The target, an endonuclease from bacterial candidate phyla, had the sequence: MKEEYRVYVLYSEGLKQTYTGHTGSLDRRLFRHNNGLEKSTKHGAPWILIYEEPFSTRTEAIKKEKELKTGKGRDFLKSFRPGSPPRRTKD

The starting design, a 91-residue minibinder, had the sequence: LSGLSFEELKNAYFAGVEVFIQALKEGLGVKITEETEDEFDRMFGNYEDYEVVEESYRLVREFFDRFPEEFKVKVRVLLEVMEEIMRRLAQ

Co-folded model of the target and the binder:
């Protein structure tokens, strides 16, 4: 069975901010963000994908999402911003 | 539809899925929650799996006759796109 959930992080160069979420389909979520269909990211467009990580369950993905939204999580994500080599974990 | 590139077909598909969700919400009063969005991601986001697309196609057909007329024209486009996706996956 494939991983069914992903945690993802987007970055807005204009806002110098990240957005962290989870999804059962990264393709669908990227479509929504790219087409202005998500209120939370509409005002910071364009957003680029800087991080993704797969999980087998929604609960695990939510737990990681919460971790990435902490101060430690934000420190971890600094190396993925433009100006550092983007790093995408593939499993 | 047979003349569309993969990217064009994918964009039409996701646009159609959003129309279907809007038809459920606004046309039939279905409540959309974060959990419901996760189910849509899993149901519609795996468009490369024939069985998943076939099941989602049947779901859209189940609701089709119940939608107000203003939604049926746009939702019919989704049904046609799903049929084309299934044709390509069967090859």
């Amino acid at each position: 069975m494939k991983e069914e959930y992903r945690v993802y992080v987007l970055y807005s160069e204009g806002l110098k901010q990240t957005y962290t979420g989870h999804t059962g389909s990264l393709d669908r979520r990227l479509f929504r963000h790219n087409n202005g269909l998500e209120k939370s990211t509409k005002h910071g467009a364009p957003w680029i994908l800087i991080y993704e990580e797969p999980f087998s369950t929604r609960t695990e993905a939510i737990k990681k999402e919460k971790e990435l939204k902490t101060g430690k999580g934000r420190d971890f994500l600094k190396s993925f911003r433009p100006g550092s080599p983007p790093r995408r974990t593939k499993d | 539809l047979s003349g569309l590139s993969f990217e064009e077909l994918k964009n039409a598909y996701f646009a159609g899925v959003e129309v279907f969700i809007q038809a459920l919400k606004e046309g039939l009063g279905v409540k959309i929650t974060e959990e419901t969005e996760d189910e849509f991601d899993r149901m519609f986001g795996n468009y490369e799996d024939y069985e998943v697309v076939e099941e989602s196609y049947r779901l859209v057909r189940e609701f089709f006759d119940r939608f107000p007329e203003e939604f049926k024209v746009k939702v019919r486009v989704l049904l046609e796109v799903m049929e084309e996706i299934m044709r390509r996956l069967a090859q």

The site was rich in positive charge, with R28, R29, R32 and R58 projecting from target helices. Around them lay hydrophobic F31 and L37, acidic D27, and a strand and loop running from H22 to S25. The binder met this surface with F14 and E18 on its first helix, E34, E37, D38 and D41 on its second, and Y47 in a loop. All structures and binding outcomes were computed, and none had experimental support. Each trial mutated the best design so far, termed the template.

Trial 1 examined F to D at position 40 with D to T at position 41, and the prediction was reduced binding. D41 had formed salt bridges with target R28 and R29 and hydrogen bonds with T23 and the G24 backbone, whereas F40 only grazed R28. The variant could not be placed reliably, possibly because threonine lacks the charge to pair with those arginines.

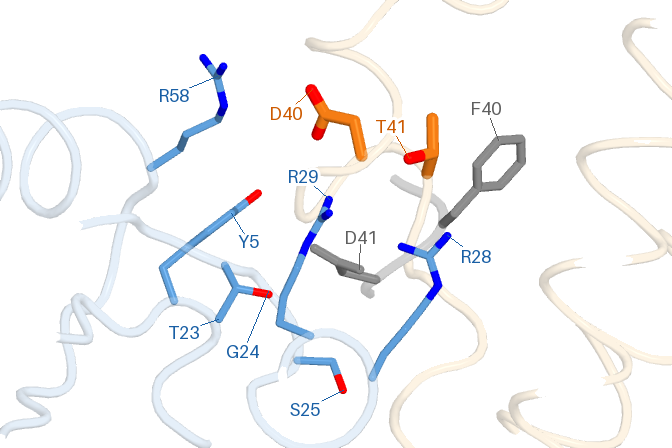
D to T at position 41 and F to D at position 40, laid onto the template pose near target T23, R28 and R29, with old side chains gray, new ones orange and target residues blue. The close-ups each come from a single predicted structure, whose polar contacts are dashed; a bond that most other predictions lack is treated as absent in the text.

In trial 2, E to A at position 18 with D to L at position 41 was expected to lower affinity. E18 had paired with target R28 and R32 and rested against L37. Each mutation thus removed an acid facing the arginines, and no dependable pose emerged.

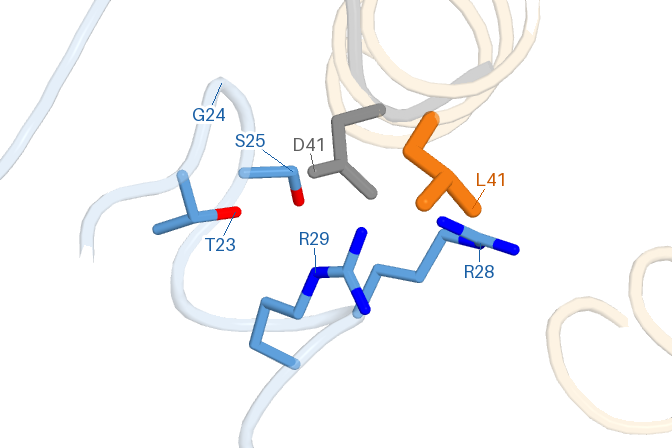
D to L at position 41, laid onto the template pose beside target T23, R28 and R29.

In trial 3, R to V at position 42 with N to R at position 46 made the binder far superior to the template in predicted binding. V42 packed against target Y5 and G24, where arginine had only brushed Y5, and R46 just reached target E4 from a previously unengaged loop position. A compact hydrophobic side chain may have suited the tyrosine ring, although neither mutation was tested alone. Both were carried forward.

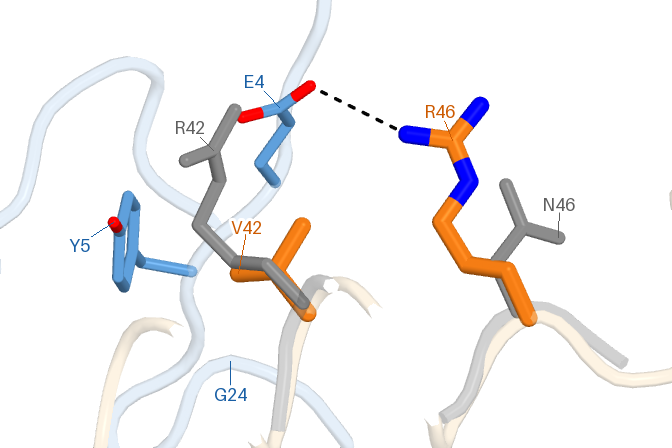
R to V at position 42 and N to R at position 46, with target E4, Y5 and G24.

Trial 4 tested A to L at position 15 with D to Q at position 41, and predicted binding fell sharply. No reliable pose was found. Glutamine removed the charge facing target R28 and R29, while leucine may have crowded target F31, which A15 had lightly touched.

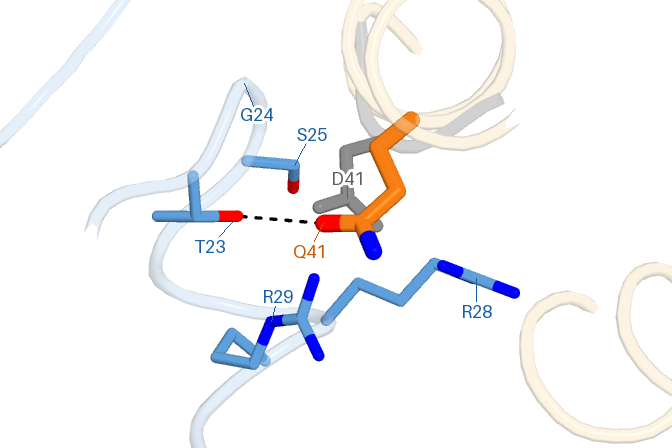
D to Q at position 41, with target T23, R28 and R29.

In trial 5, F to R at position 14 with Y to K at position 47 was expected to lower affinity greatly. F14 had lain against target D27, R28 and F31, and Y47 had hydrogen-bonded to D27. The binding mode became uncertain, plausibly because aromatic packing gave way to positive charge beside an already basic surface.

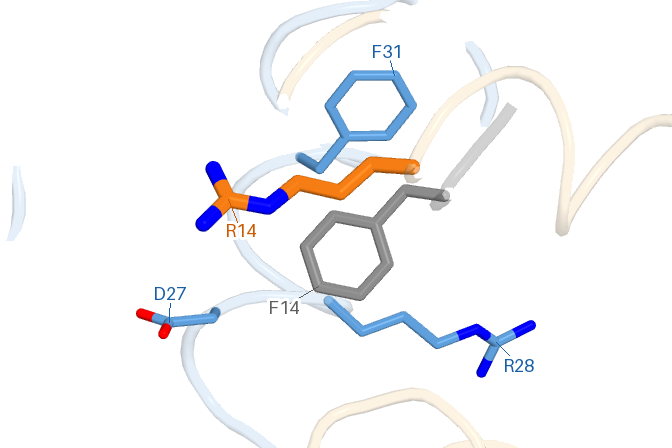
F to R at position 14, with target D27, R28 and F31.

In trial 6, E to D at position 18 with Y to F at position 47 left modelled binding inferior to the template's. The shorter acid kept its salt bridges to target R28 and R32 but no longer packed against R32 or L37. Phenylalanine, lacking the tyrosine hydroxyl, lost steady contact with target D27. Either loss could have mattered.

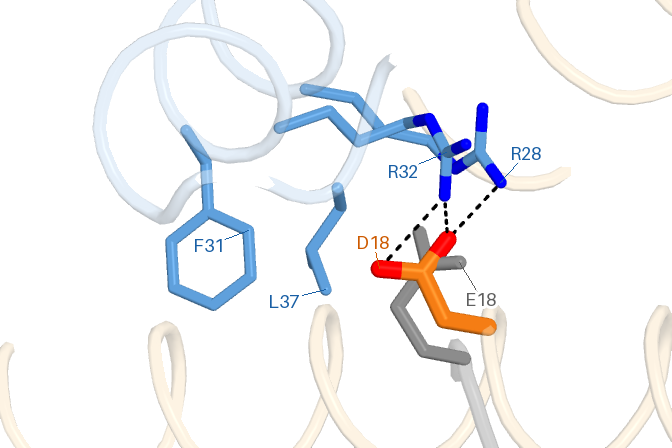
E to D at position 18, with target R28, R32 and L37.

Trial 7 examined E to R at position 55, and the prediction was enhanced binding. Neither residue at this third-helix position contacted the target steadily, so direct contacts did not explain the gain. Elsewhere, binder E37 acquired a salt bridge to target R32 and the G45 backbone a hydrogen bond to target S25, while some packing was lost. The mutation was retained.

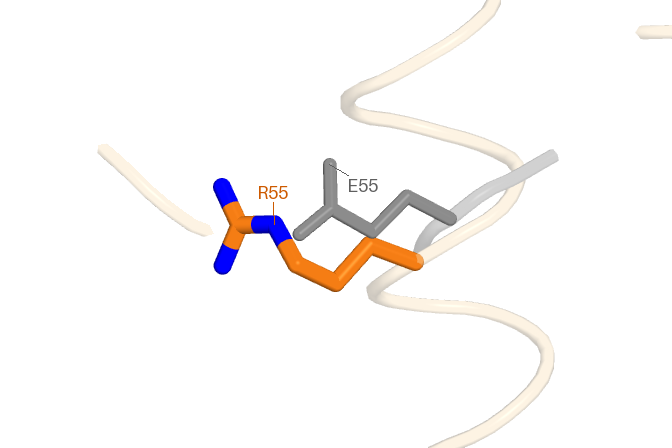
E to R at position 55, with no target residue near enough to be drawn.

In trial 8, E to N at position 18 was expected to lower affinity. Asparagine still touched target L37 but could not form the salt bridges to R28 and R32. As the only mutation, it suggested that the charge of E18, perhaps with its reach, was valuable.

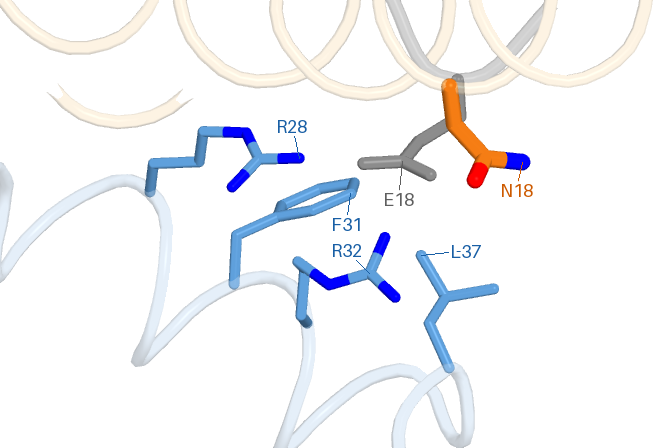
E to N at position 18, with target R28, R32 and L37.

In trial 9, D to Q at position 38 left predicted binding on par with the template's. Aspartate had hydrogen-bonded to target H22 and paired with R58, whereas glutamine bonded to the H22 backbone and packed against H22 and R58. The exchange appeared even, and it was not adopted.

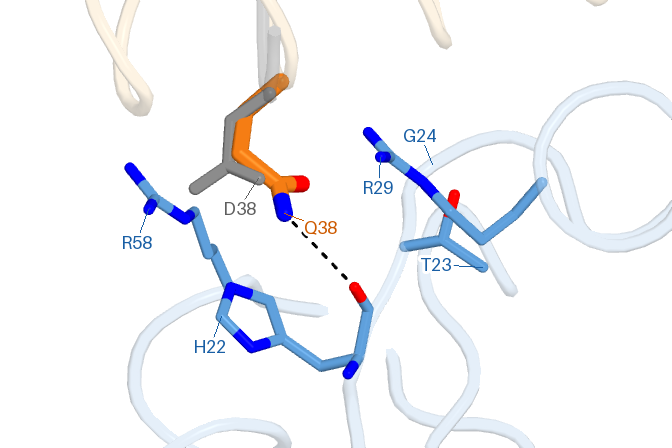
D to Q at position 38, with target H22 and R58.

Trial 10 combined F to H at position 14 with Y to N at position 47, and computed binding was much reduced. Histidine retained the contacts with target D27, R28 and F31, while asparagine lost hold of D27. That loss, poorer packing by the more polar ring, or both may have been responsible.

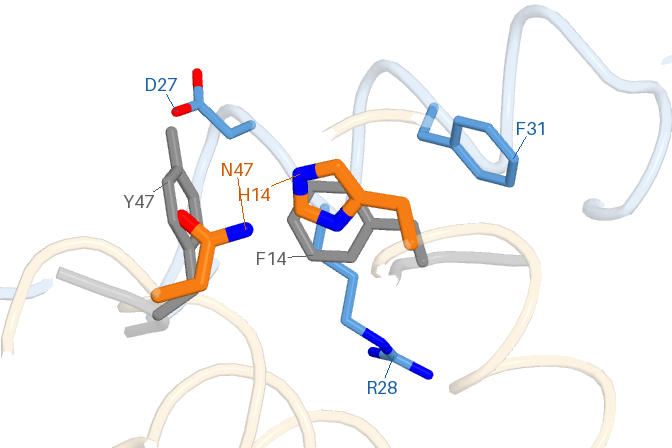
F to H at position 14 and Y to N at position 47, with target D27, R28 and F31.

In trial 11, D to N at position 38 with R to W at position 46 was expected to lower affinity. In the template, R46 by now formed a salt bridge with target E4 and hydrogen bonds to the E4 and G24 backbones; tryptophan instead leaned on target D27. N38 exchanged target H22 and R58 for a hydrogen bond to R29, so both positions gave up charge pairing.

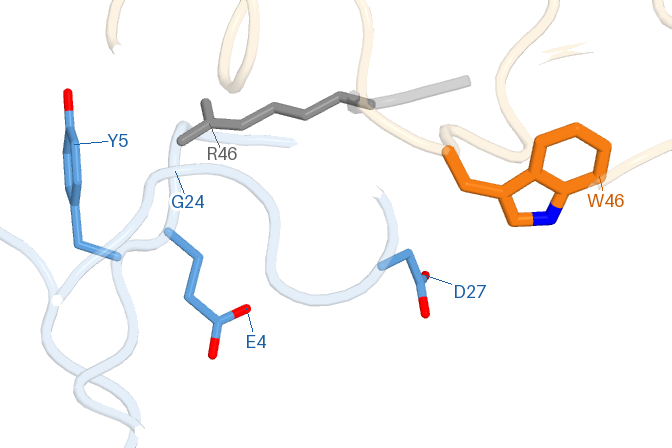
R to W at position 46, with target E4, G24 and D27.

In trial 12, D to E at position 38 gave a binder comparable to the template in modelled binding. The longer acid kept the salt bridge to target R58 but lost the hydrogen bond to H22, which therefore seemed dispensable. The template was unchanged.

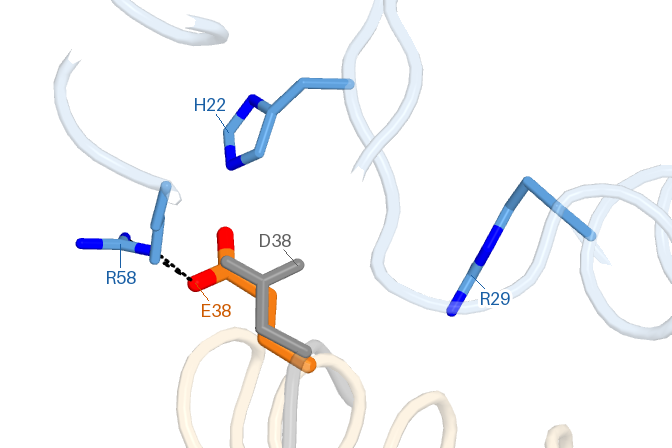
D to E at position 38, with target H22, R29 and R58.

Trial 13 tested E to A at position 18 with E to Q at position 37, and the prediction was weaker binding. Both glutamates had paired with target R28 and R32, and their neutral replacements made only glancing contacts. This was consistent with those arginines needing acidic partners.

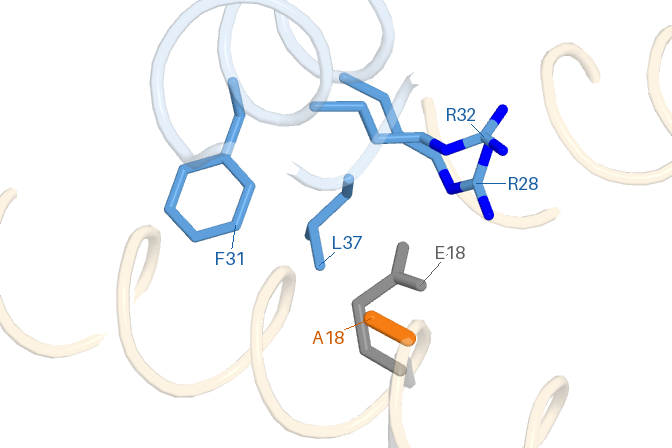
E to A at position 18, with target R28, R32 and L37.

In trial 14, D to Q at position 38 with M to I at position 43 was expected to raise affinity. Q38 engaged target H22 and R58 as before, and binder E34 gained a salt bridge to target R29. Because Q38 alone had been neutral, I43 was implicated, by itself or in combination. Neither M43 nor I43 contacted the target steadily, so its effect was presumably indirect. Both mutations entered the template.

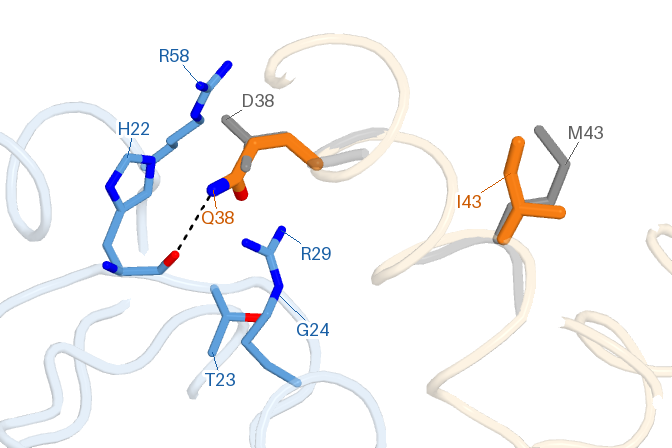
D to Q at position 38 and M to I at position 43, with target H22, R29 and R58.

In trial 15, F to R at position 14 with G to D at position 45 made predicted binding far inferior to the template's. The complex could not be modelled with confidence. Arginine again replaced the ring lying against target R28 and F31, and aspartate may have disturbed the backbone hydrogen bond from G45 to target S25.

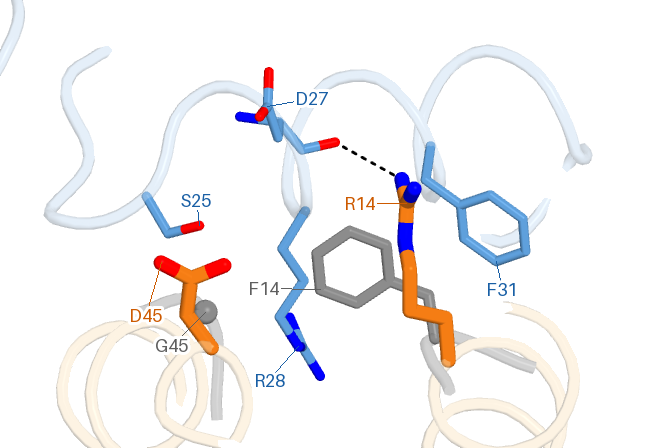
F to R at position 14 and G to D at position 45, with target S25, R28 and F31.

Trial 16 examined E to T at position 18 with V to R at position 42, and predicted binding dropped steeply. Threonine kept contact with target L37 but forfeited the salt bridges to R28 and R32. Restoring R42 loosened the packing against target Y5, and binder R46 lost its hydrogen bonds to the target backbone.

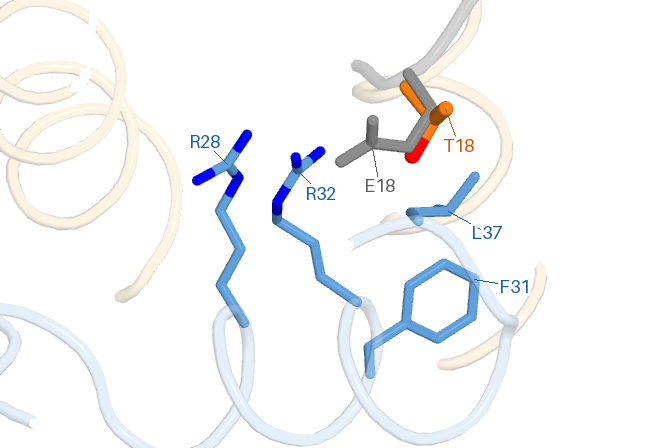
E to T at position 18, with target R28, R32 and L37.

In trial 17, E to R at position 34 was expected to lower affinity. E34 had paired with target R29, albeit close to the like charge of target E38. Arginine found no steady partner, and binder Q38 lost target H22. Any relief of repulsion apparently failed to offset these losses.

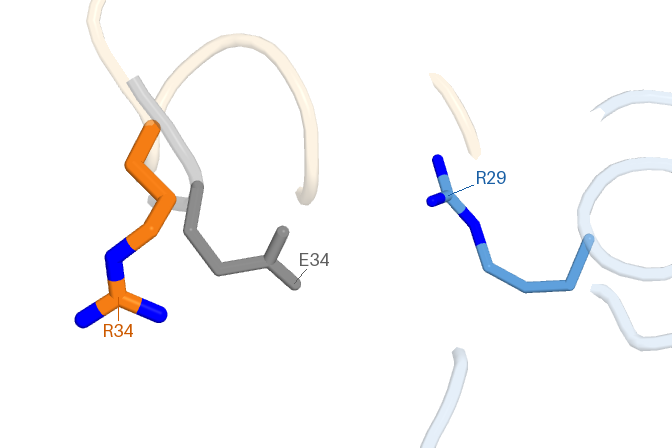
E to R at position 34, with target R29.

In trial 18, E to M at position 35 with D to A at position 41 left modelled binding far inferior to the template's. E35 had paired with target R58, and D41 with R28 and R29. Without these acids no credible pose remained, as in every variant lacking D41.

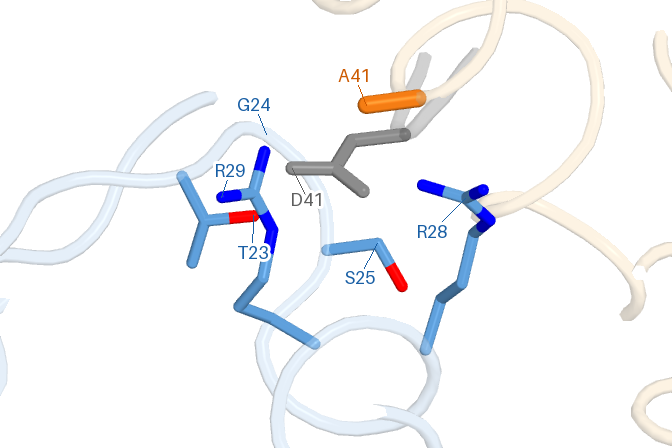
D to A at position 41, laid onto the template pose near target T23, R28 and R29.

Trial 19 tested R to Y at position 46, and the prediction was greatly reduced binding. Tyrosine made no steady contact, abandoning the salt bridge to target E4 and the hydrogen bonds to the E4 and G24 backbones. As with tryptophan, an aromatic ring seemed a poor substitute for a flexible, positively charged hydrogen-bond donor.

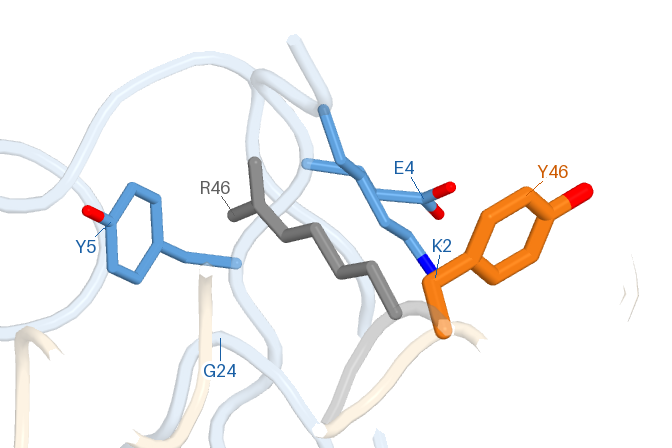
R to Y at position 46, with target E4, Y5 and G24.

The best design overall was that of trial 14: LSGLSFEELKNAYFAGVEVFIQALKEGLGVKITEETEQEFDVIFGRYEDYEVVERSYRLVREFFDRFPEEFKVKVRVLLEVMEEIMRRLAQ

It carried Q38, V42, I43, R46 and R55, had a confidently modelled interface, and was predicted to bind far better than the starting design.

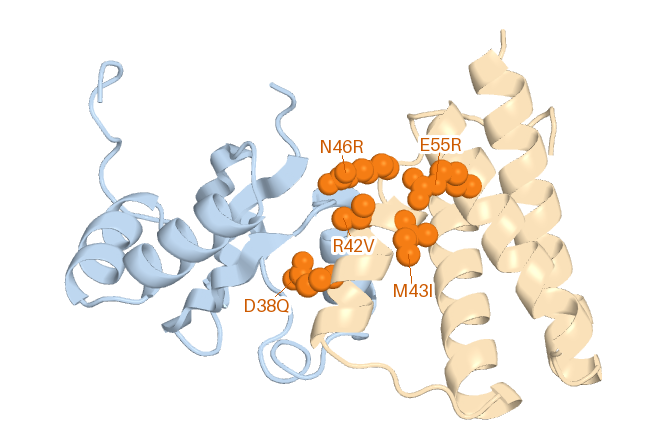
The final complex, with the target pale blue, the binder pale orange and side chains differing from the start as orange spheres.

Taken together, the predictions favored a binder that met the target's arginines with acids: E18 and E37 for R28 and R32, D41 for R28 and R29, E34 for R29, and E35 for R58. Single mutations supported E18 and E34, whereas the other acids were changed only in pairs. Binder position 38 was more permissive, accepting aspartate, glutamate or glutamine.

Around these acids, the predictions favored arginine at position 46 for target E4 and, on evidence from paired mutations, phenylalanine at 14 against target F31, compact valine at 42 against target Y5, and tyrosine at 47 for target D27. I43 and R55 appeared to help without steady target contact. The changes to avoid were neutralizing the acids that faced target R28, R29 and R32, placing positive charge at binder positions 14, 34 or 42, and replacing R46 with an aromatic residue.